The target is the crAss001_48 related protein from Streptococcus equi.

Target sequence: MMFKKRIKDGKNHAIITGGAGYKTEDNKMKPHQKRFVEEYRQLTQRLSKLDKMLKKYAQGTLGFEPDCPIRLLQEQRRVMSEYVDILEARAKFEGVDLE

Starting nanobody, numbered sequentially along the chain: EVQLVESGGGLVQAGGSLRLFCAASGFTLSDYLAAWLRQAPGKRREWVALILRSGRPIYADSVKDRFTISRDNAKNTVSLQMNSLKPEDTAIYFCARDDRSNDLLWGQGTQVTVSS

The two are predicted to dock like this:
């Protein structure tokens, strides 16, 4: 993985320019990269919904009782968050833009 | 106002140890993936270590078992403990945080020189 310095907003920035799968000037994505971005997008959306549900539960404002123990749902949230972290790290190595 | 400042570089004998520090200001470092990168003379900048938001570290093969990345959330810092240093570790070391675009915020760097 390699980086290229640039100045943005008066601050030092780097872009990923080296290694396998780094982003080219035409910004075209391969099919597996598109599936990767979609996986990330779906995961973050589902994590957001789970997080909102757990916050409502903690505040006593959730309109139903979950069918499983709340601690298991909290563990699911933790695992999904780590998976998001891993996907974001992989994007840097593979030169995939997640925005 | 948003910046990263590296420190702790210097001259050290091969086999020695050195600890680098990175102080973040204007944002909460633990909200981001943080990393150490390095650039040796005449070589491309390379990734050295990263720390996930969870606190889990991941290392490049070349430094695994010799370097340790850690984060101090109370001080808003990330550090790199470097043991068993080799002349090949001589480089400018940069602290960085990610954003989700193909962009990283990084500091000015700190020089590490390992003499044989």
């Amino acid at each position: 993985m390699m980086f290229k310095k640039r100045i943005k907003d008066g601050k030092n920035h780097a872009i990923i320019t080296g290694g396998a799968g780094y982003k080219t000037e035409d910004n075209k994505m391969k099919p597996h990269q598109k599936r990767f971005v979609e996986e990330y997008r779906q995961l973050t959306q589902r994590l957001s919904k789970l997080d909102k549900m757990l916050k409502k539960y903690a505040q006593g404002t959730l309109g139903f009782e979950p069918d499983c123990p709340i601690r298991l749902l909290q563990e699911q949230r933790r695992v999904m968050s780590e998976y998001v972290d891993i996907l974001e790290a992989r994007a840097k190595f593979e030169g995939v833009d997640l925005e | 106002e948003v910046q990263l400042v590296e420190s702790g570089g210097g001259l050290v004998q091969a086999g020695g140890s050195l600890r680098l520090f990175c102080a973040a200001s204007g944002f909460t470092l633990s909200d981001y993936l943080a990393a150490w990168l390095r650039q040796a003379p005449g070589k491309r900048r390379e990734w050295v270590a990263l720390i996930l938001r969870s606190g889990r570290p991941i290392y490049a093969d070349s430094v695994k078992d010799r370097f340790t990345i850690s984060r101090d959330n109370a001080k808003n810092t990330v550090s790199l403990q470097m043991n068993s240093l080799k002349p090949e570790d001589t480089a400018i070391y940069f602290c960085a945080r990610d954003d989700r675009s193909n962009d990283l915020l990084w500091g000015q760097g700190t020089q590490v020189t390992v003499s044989s």

Every structure and effect described here comes from a computed prediction of the interface, not from measurement.

## Step 1: L33Y and L105R

Combining L33Y in CDR1 with L105R in CDR3 ranks worse than the starting design, which remains the baseline. L33 lies against target D85, E88 and A89, and L105 against target K11 and H13. Tyrosine may crowd the helix, or arginine may be repelled by K11, but the variant has no reliable placement to check.

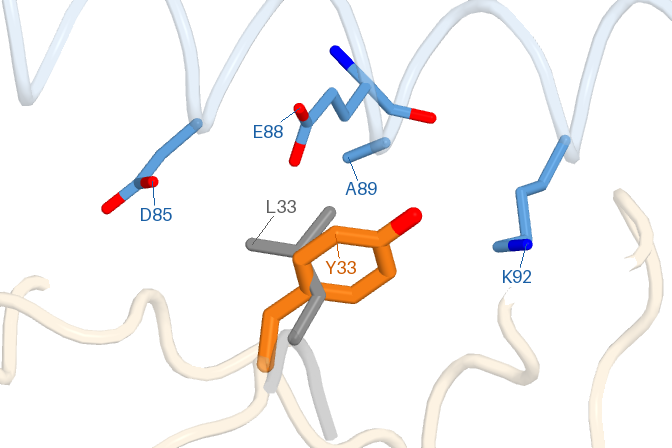
L33Y is shown with the old side chain gray, the new one orange, and target D85, E88, A89 and K92 blue. Each close-up shows one of several predicted models, with close polar atoms joined by dashes; the text goes by what most predictions agree on, which may be fewer bonds.

## Step 2: R53K

R53K in CDR2 gives a poorer predicted binder and is dropped. The arginine forms salt bridges with target D85 and E88. The variant's pose is uncertain, but lysine's smaller charged group probably spans the two carboxylates less well.

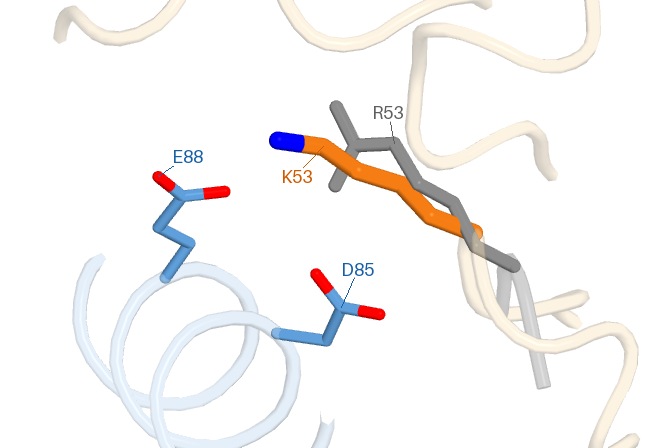
R53K is shown with target D85 and E88.

## Step 3: R100V and D103E

The CDR3 pair R100V and D103E is predicted to be damaging, so the baseline stands. R100 touches target E88 and E99, while D103 pairs with target R6 and K8 and hydrogen-bonds to H13. Losing a positive charge or lengthening the acid could each hurt, and no dependable pose separates the two.

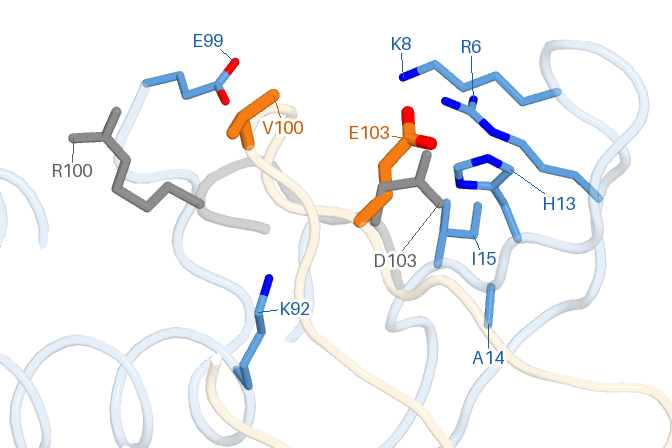
R100V and D103E are overlaid on the earlier pose, near target R6, K8, H13, K92 and E99.

## Step 4: D99A

D99A in CDR3 ranks better and becomes the baseline. Alanine keeps the backbone hydrogen bond to target K92 while removing a negative charge near target E99, which likely relieves repulsion. Elsewhere, binder L52, S54 and R100 gain packing contacts, while S101 and W106 lose hydrogen bonds.

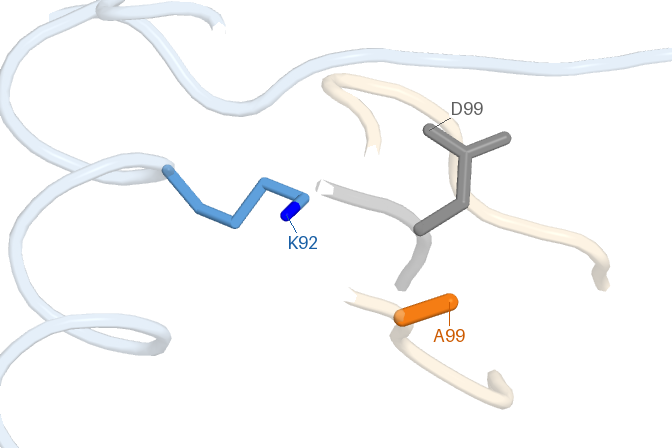
D99A is shown beside target K92.

## Step 5: L104M

With L104M in CDR3, the design ranks far worse, and leucine stays. L104 rests against target F3, A14 and I16 and pairs its backbone with A14. Branched leucine may fit this arrangement of the loop better than flexible methionine, though the variant cannot be placed with confidence.

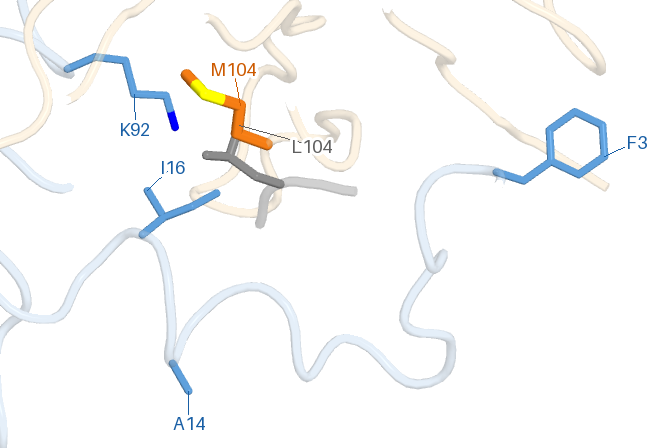
L104M is shown with target F3, A14, I16 and K92.

## Step 6: N102I

N102I in CDR3 is predicted to be tolerated, ranking about level, and is not kept. Asparagine touches target D97, whereas isoleucine also reaches G95 and V96. The pose shifts and binder L33 and L52 lose some helix contacts, perhaps cancelling the gain.

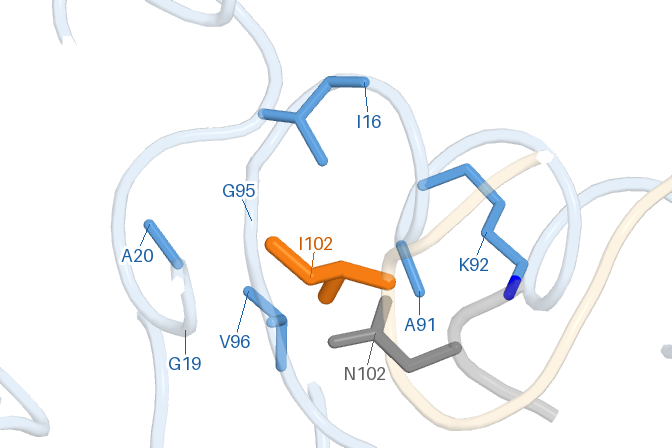
N102I is shown near target I16, K92, G95 and V96.

## Step 7: L33M, N102I and D103Y

Together, L33M, N102I and D103Y make a better predicted binder, and all three enter the baseline. In a shifted pose, M33 retains only target A89, and I102 lies along target Y22 and G95 to D97. Position 103 gives up its salt bridge with target K8 to pack against and hydrogen-bond with Y22. Since N102I alone was neutral, at least one other substitution seems necessary, but neither is isolated.

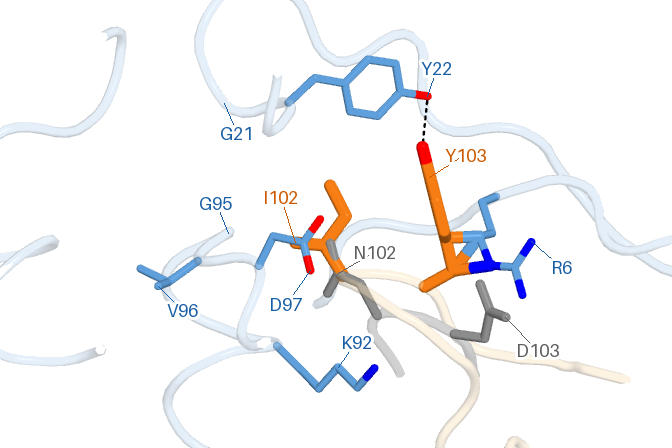
N102I and D103Y are shown with target R6, Y22, K92 and G95 to D97.

## Step 8: L104M

On the updated baseline, L104M ranks better and is kept. Here leucine touches target F3 and K92 but no longer pairs with the A14 backbone. With methionine the pose shifts, restoring that hydrogen bond and the I16 contact while keeping K92. The reversal from step 5 suggests that the intervening substitutions changed which side chain fits.

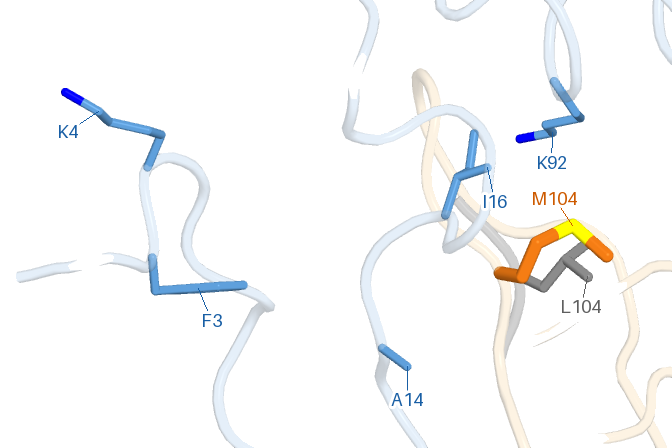
L104M is shown among target F3, K4, A14, I16 and K92.

## Step 9: R100K

R100K leaves the ranking about unchanged, so the baseline retains arginine. The salt bridge to target E99 disappears, and lysine only grazes K92 and E99. That particular bridge therefore looks dispensable, at least while the position stays positive.

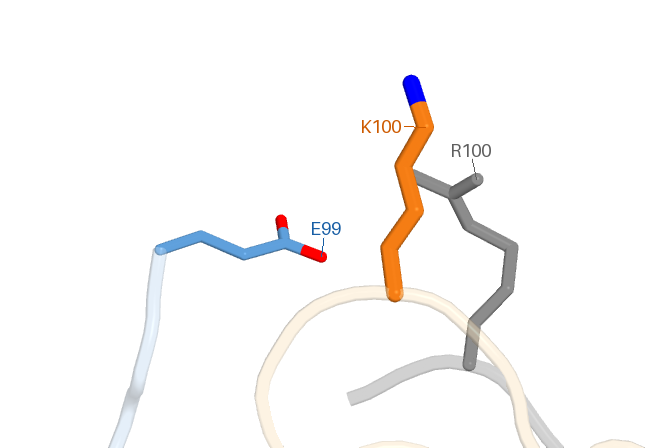
R100K is shown beside target E99.

## Step 10: I102W and Y103R

I102W with Y103R yields a far poorer predicted binder and is discarded. I102 fits against target G95 to D97, and Y103 now touches target I15. Tryptophan may be too bulky for that loop, or arginine unwelcome near target K92. Without a trustworthy pose, both remain guesses.

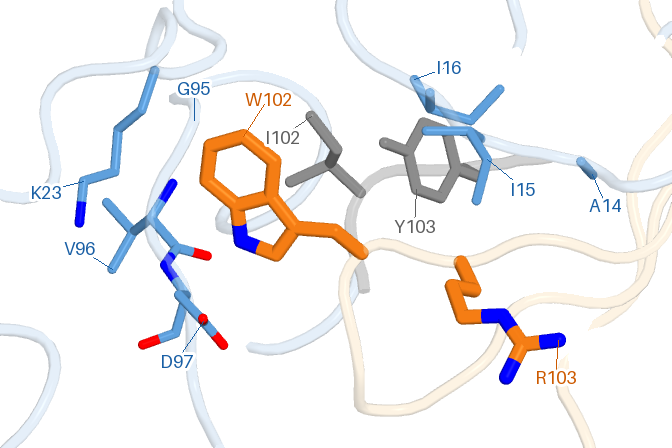
I102W and Y103R are shown near target I15, K23 and G95 to D97.

## Step 11: S54P, D98T and L105N

S54P in CDR2, with D98T and L105N in CDR3, ranks far worse, and none is kept. Proline removes the hydroxyl that bonds to target E82, and asparagine puts a polar group where leucine meets target N12 and H13. Threonine removes a negative charge near target E88, but any relief is evidently outweighed. No clear pose emerges to apportion blame.

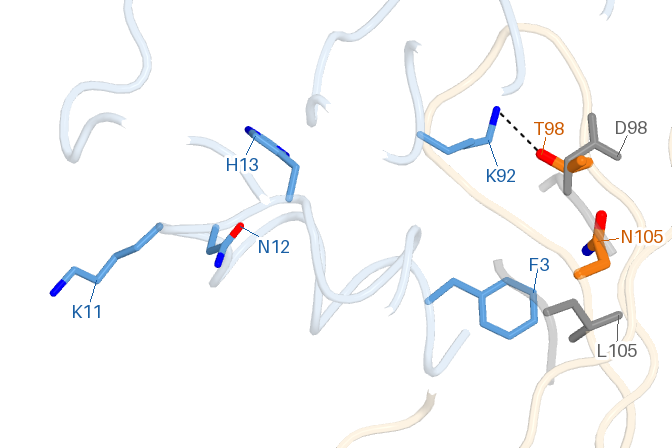
L105N and D98T are shown with target F3, K11, N12, H13 and K92.

## Step 12: R100V

On its own, R100V is predicted to be very damaging and is rejected. The salt bridge to target E99 is lost, the pose moves, and valine merely brushes target K92. Lysine lost the same bridge harmlessly, so length, positive charge or both probably matter here.

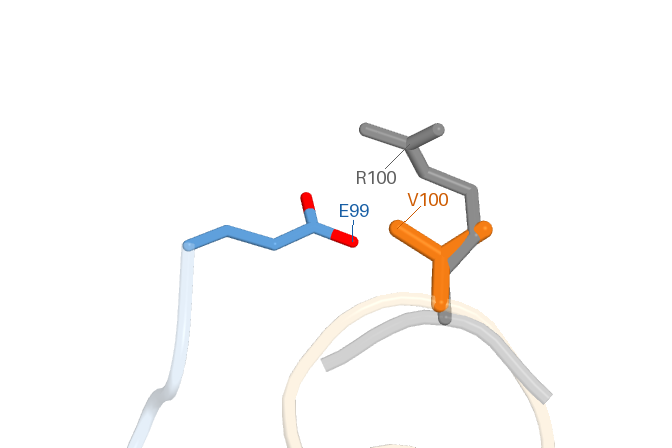
R100V is shown beside target E99.

## Step 13: L50Q and R100K

Pairing L50Q in CDR2 with R100K ranks far better and sets a new baseline. L50 touched target F93, whereas Q50 only skims A89. The binder shifts, and K100 replaces arginine's salt bridge with packing against target Y40, L98 and E99, plus a backbone hydrogen bond to E88. Binder M33 and L52 also gain helix contacts.

R100K alone was neutral on the same baseline, so L50Q appears necessary, by itself or together with lysine. Glutamine's own slight contact does not explain the gain, which may come from letting the binder reseat.

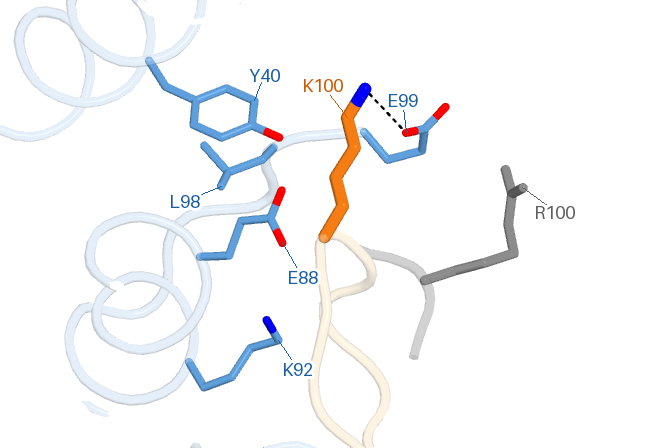
R100K is shown with the old binder overlaid on the new pose, among target Y40, E88, K92, L98 and E99.

## Step 14: D98S

D98S in CDR3 ranks far worse, so aspartate stays. In the current pose, D98 forms a salt bridge with target K92. Serine offers only a hydrogen bond, and the binder shifts, costing M33 and L52 helix contacts. A charge that earlier sat near target E88 now appears to act as an anchor.

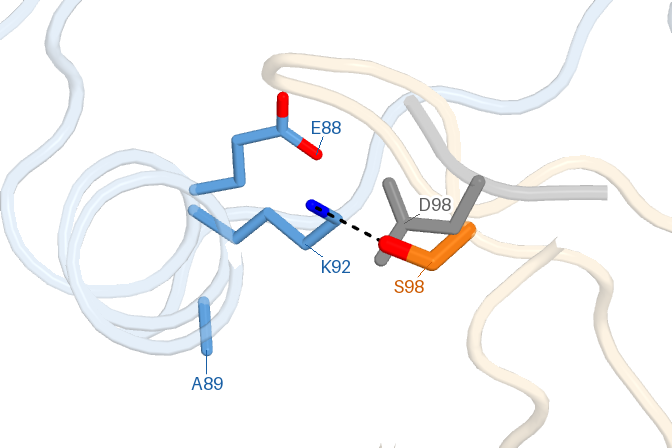
D98S is shown with target E88, A89 and K92.

## Step 15: A99V

A99V makes a much poorer predicted binder and is not adopted. The backbone hydrogen bond to target K92 survives, but neighboring K100 trades its bond to target E88 for one to L98, and binder L105 loses target H13. Valine's branching may distort the loop where alanine fits.

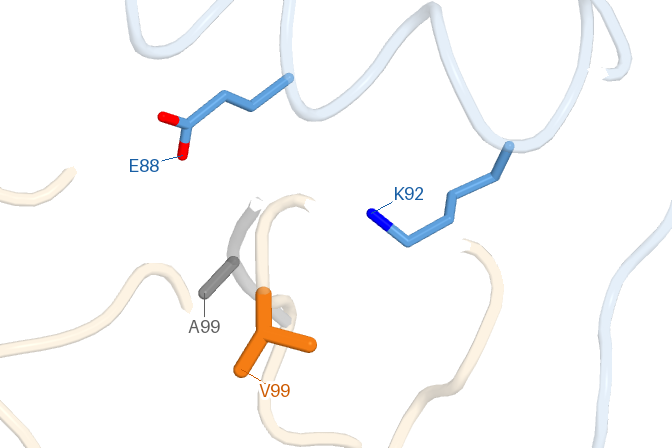
A99V is shown with target E88 and K92.

## Step 16: L52G

L52G in CDR2 is predicted to be severely damaging, leaving the baseline unchanged. Leucine covers target E82, D85 and I86. Glycine removes that packing surface and may loosen the loop, and the variant finds no convincing placement.

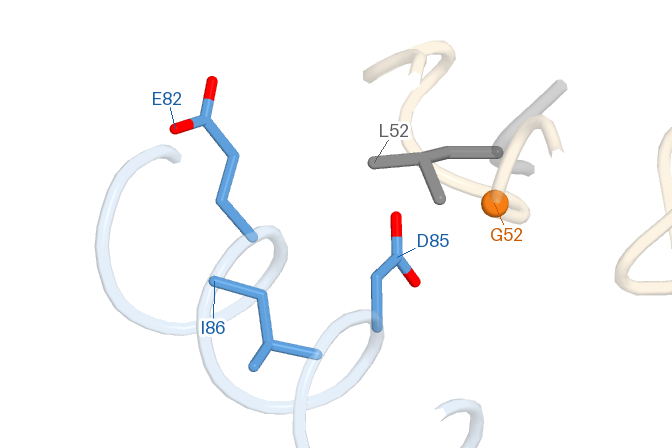
L52G is shown with target E82, D85 and I86.

## What the predictions favor

The best design comes from step 13 and carries L33M, L50Q, D99A, R100K, N102I, D103Y and L104M. It ranks far better than the start, with a confidently predicted interface.

Final sequence: EVQLVESGGGLVQAGGSLRLFCAASGFTLSDYMAAWLRQAPGKRREWVAQILRSGRPIYADSVKDRFTISRDNAKNTVSLQMNSLKPEDTAIYFCARDAKSIYMLWGQGTQVTVSS

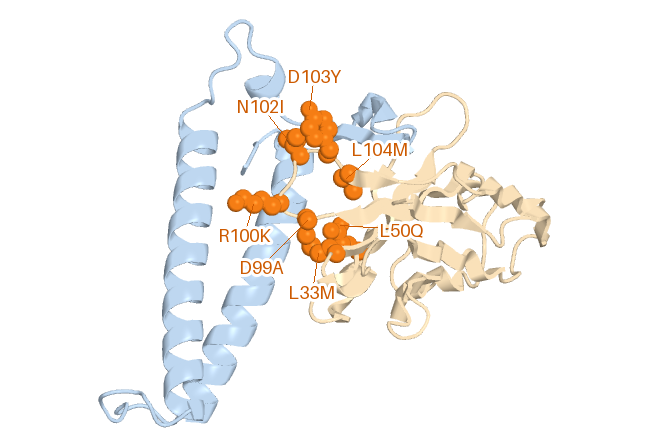
The final complex is shown with the target pale blue, the binder pale orange and the substituted side chains as orange spheres.

Along the target's acidic helix face, from E82 to E88, the predictions favor hydrophobic bulk at binder position 52 and arginine at 53. Binder M33 adds packing, and S54 and R56 engage target E82, though their individual value is untested. Glutamine at 50 is favored alongside lysine at 100.

Around target K92, the predictions favor an acid at binder position 98, a small neutral residue at 99 and a long positive one at 100. Further along CDR3, I102 meets target D97, Y103 meets R6 and I15, and a hydrophobic residue at 104 pairs with the A14 backbone. The binder's framework contributes too, with L37 and R45 on target F3, W47 on F93, and W106 on H13 and A14.

The predictions argue against glycine at 52, lysine at 53, serine at 98, aspartate or valine at 99, and valine at 100. The choice between leucine and methionine at 104 depends on the surrounding design, so it is worth revisiting whenever the pose changes.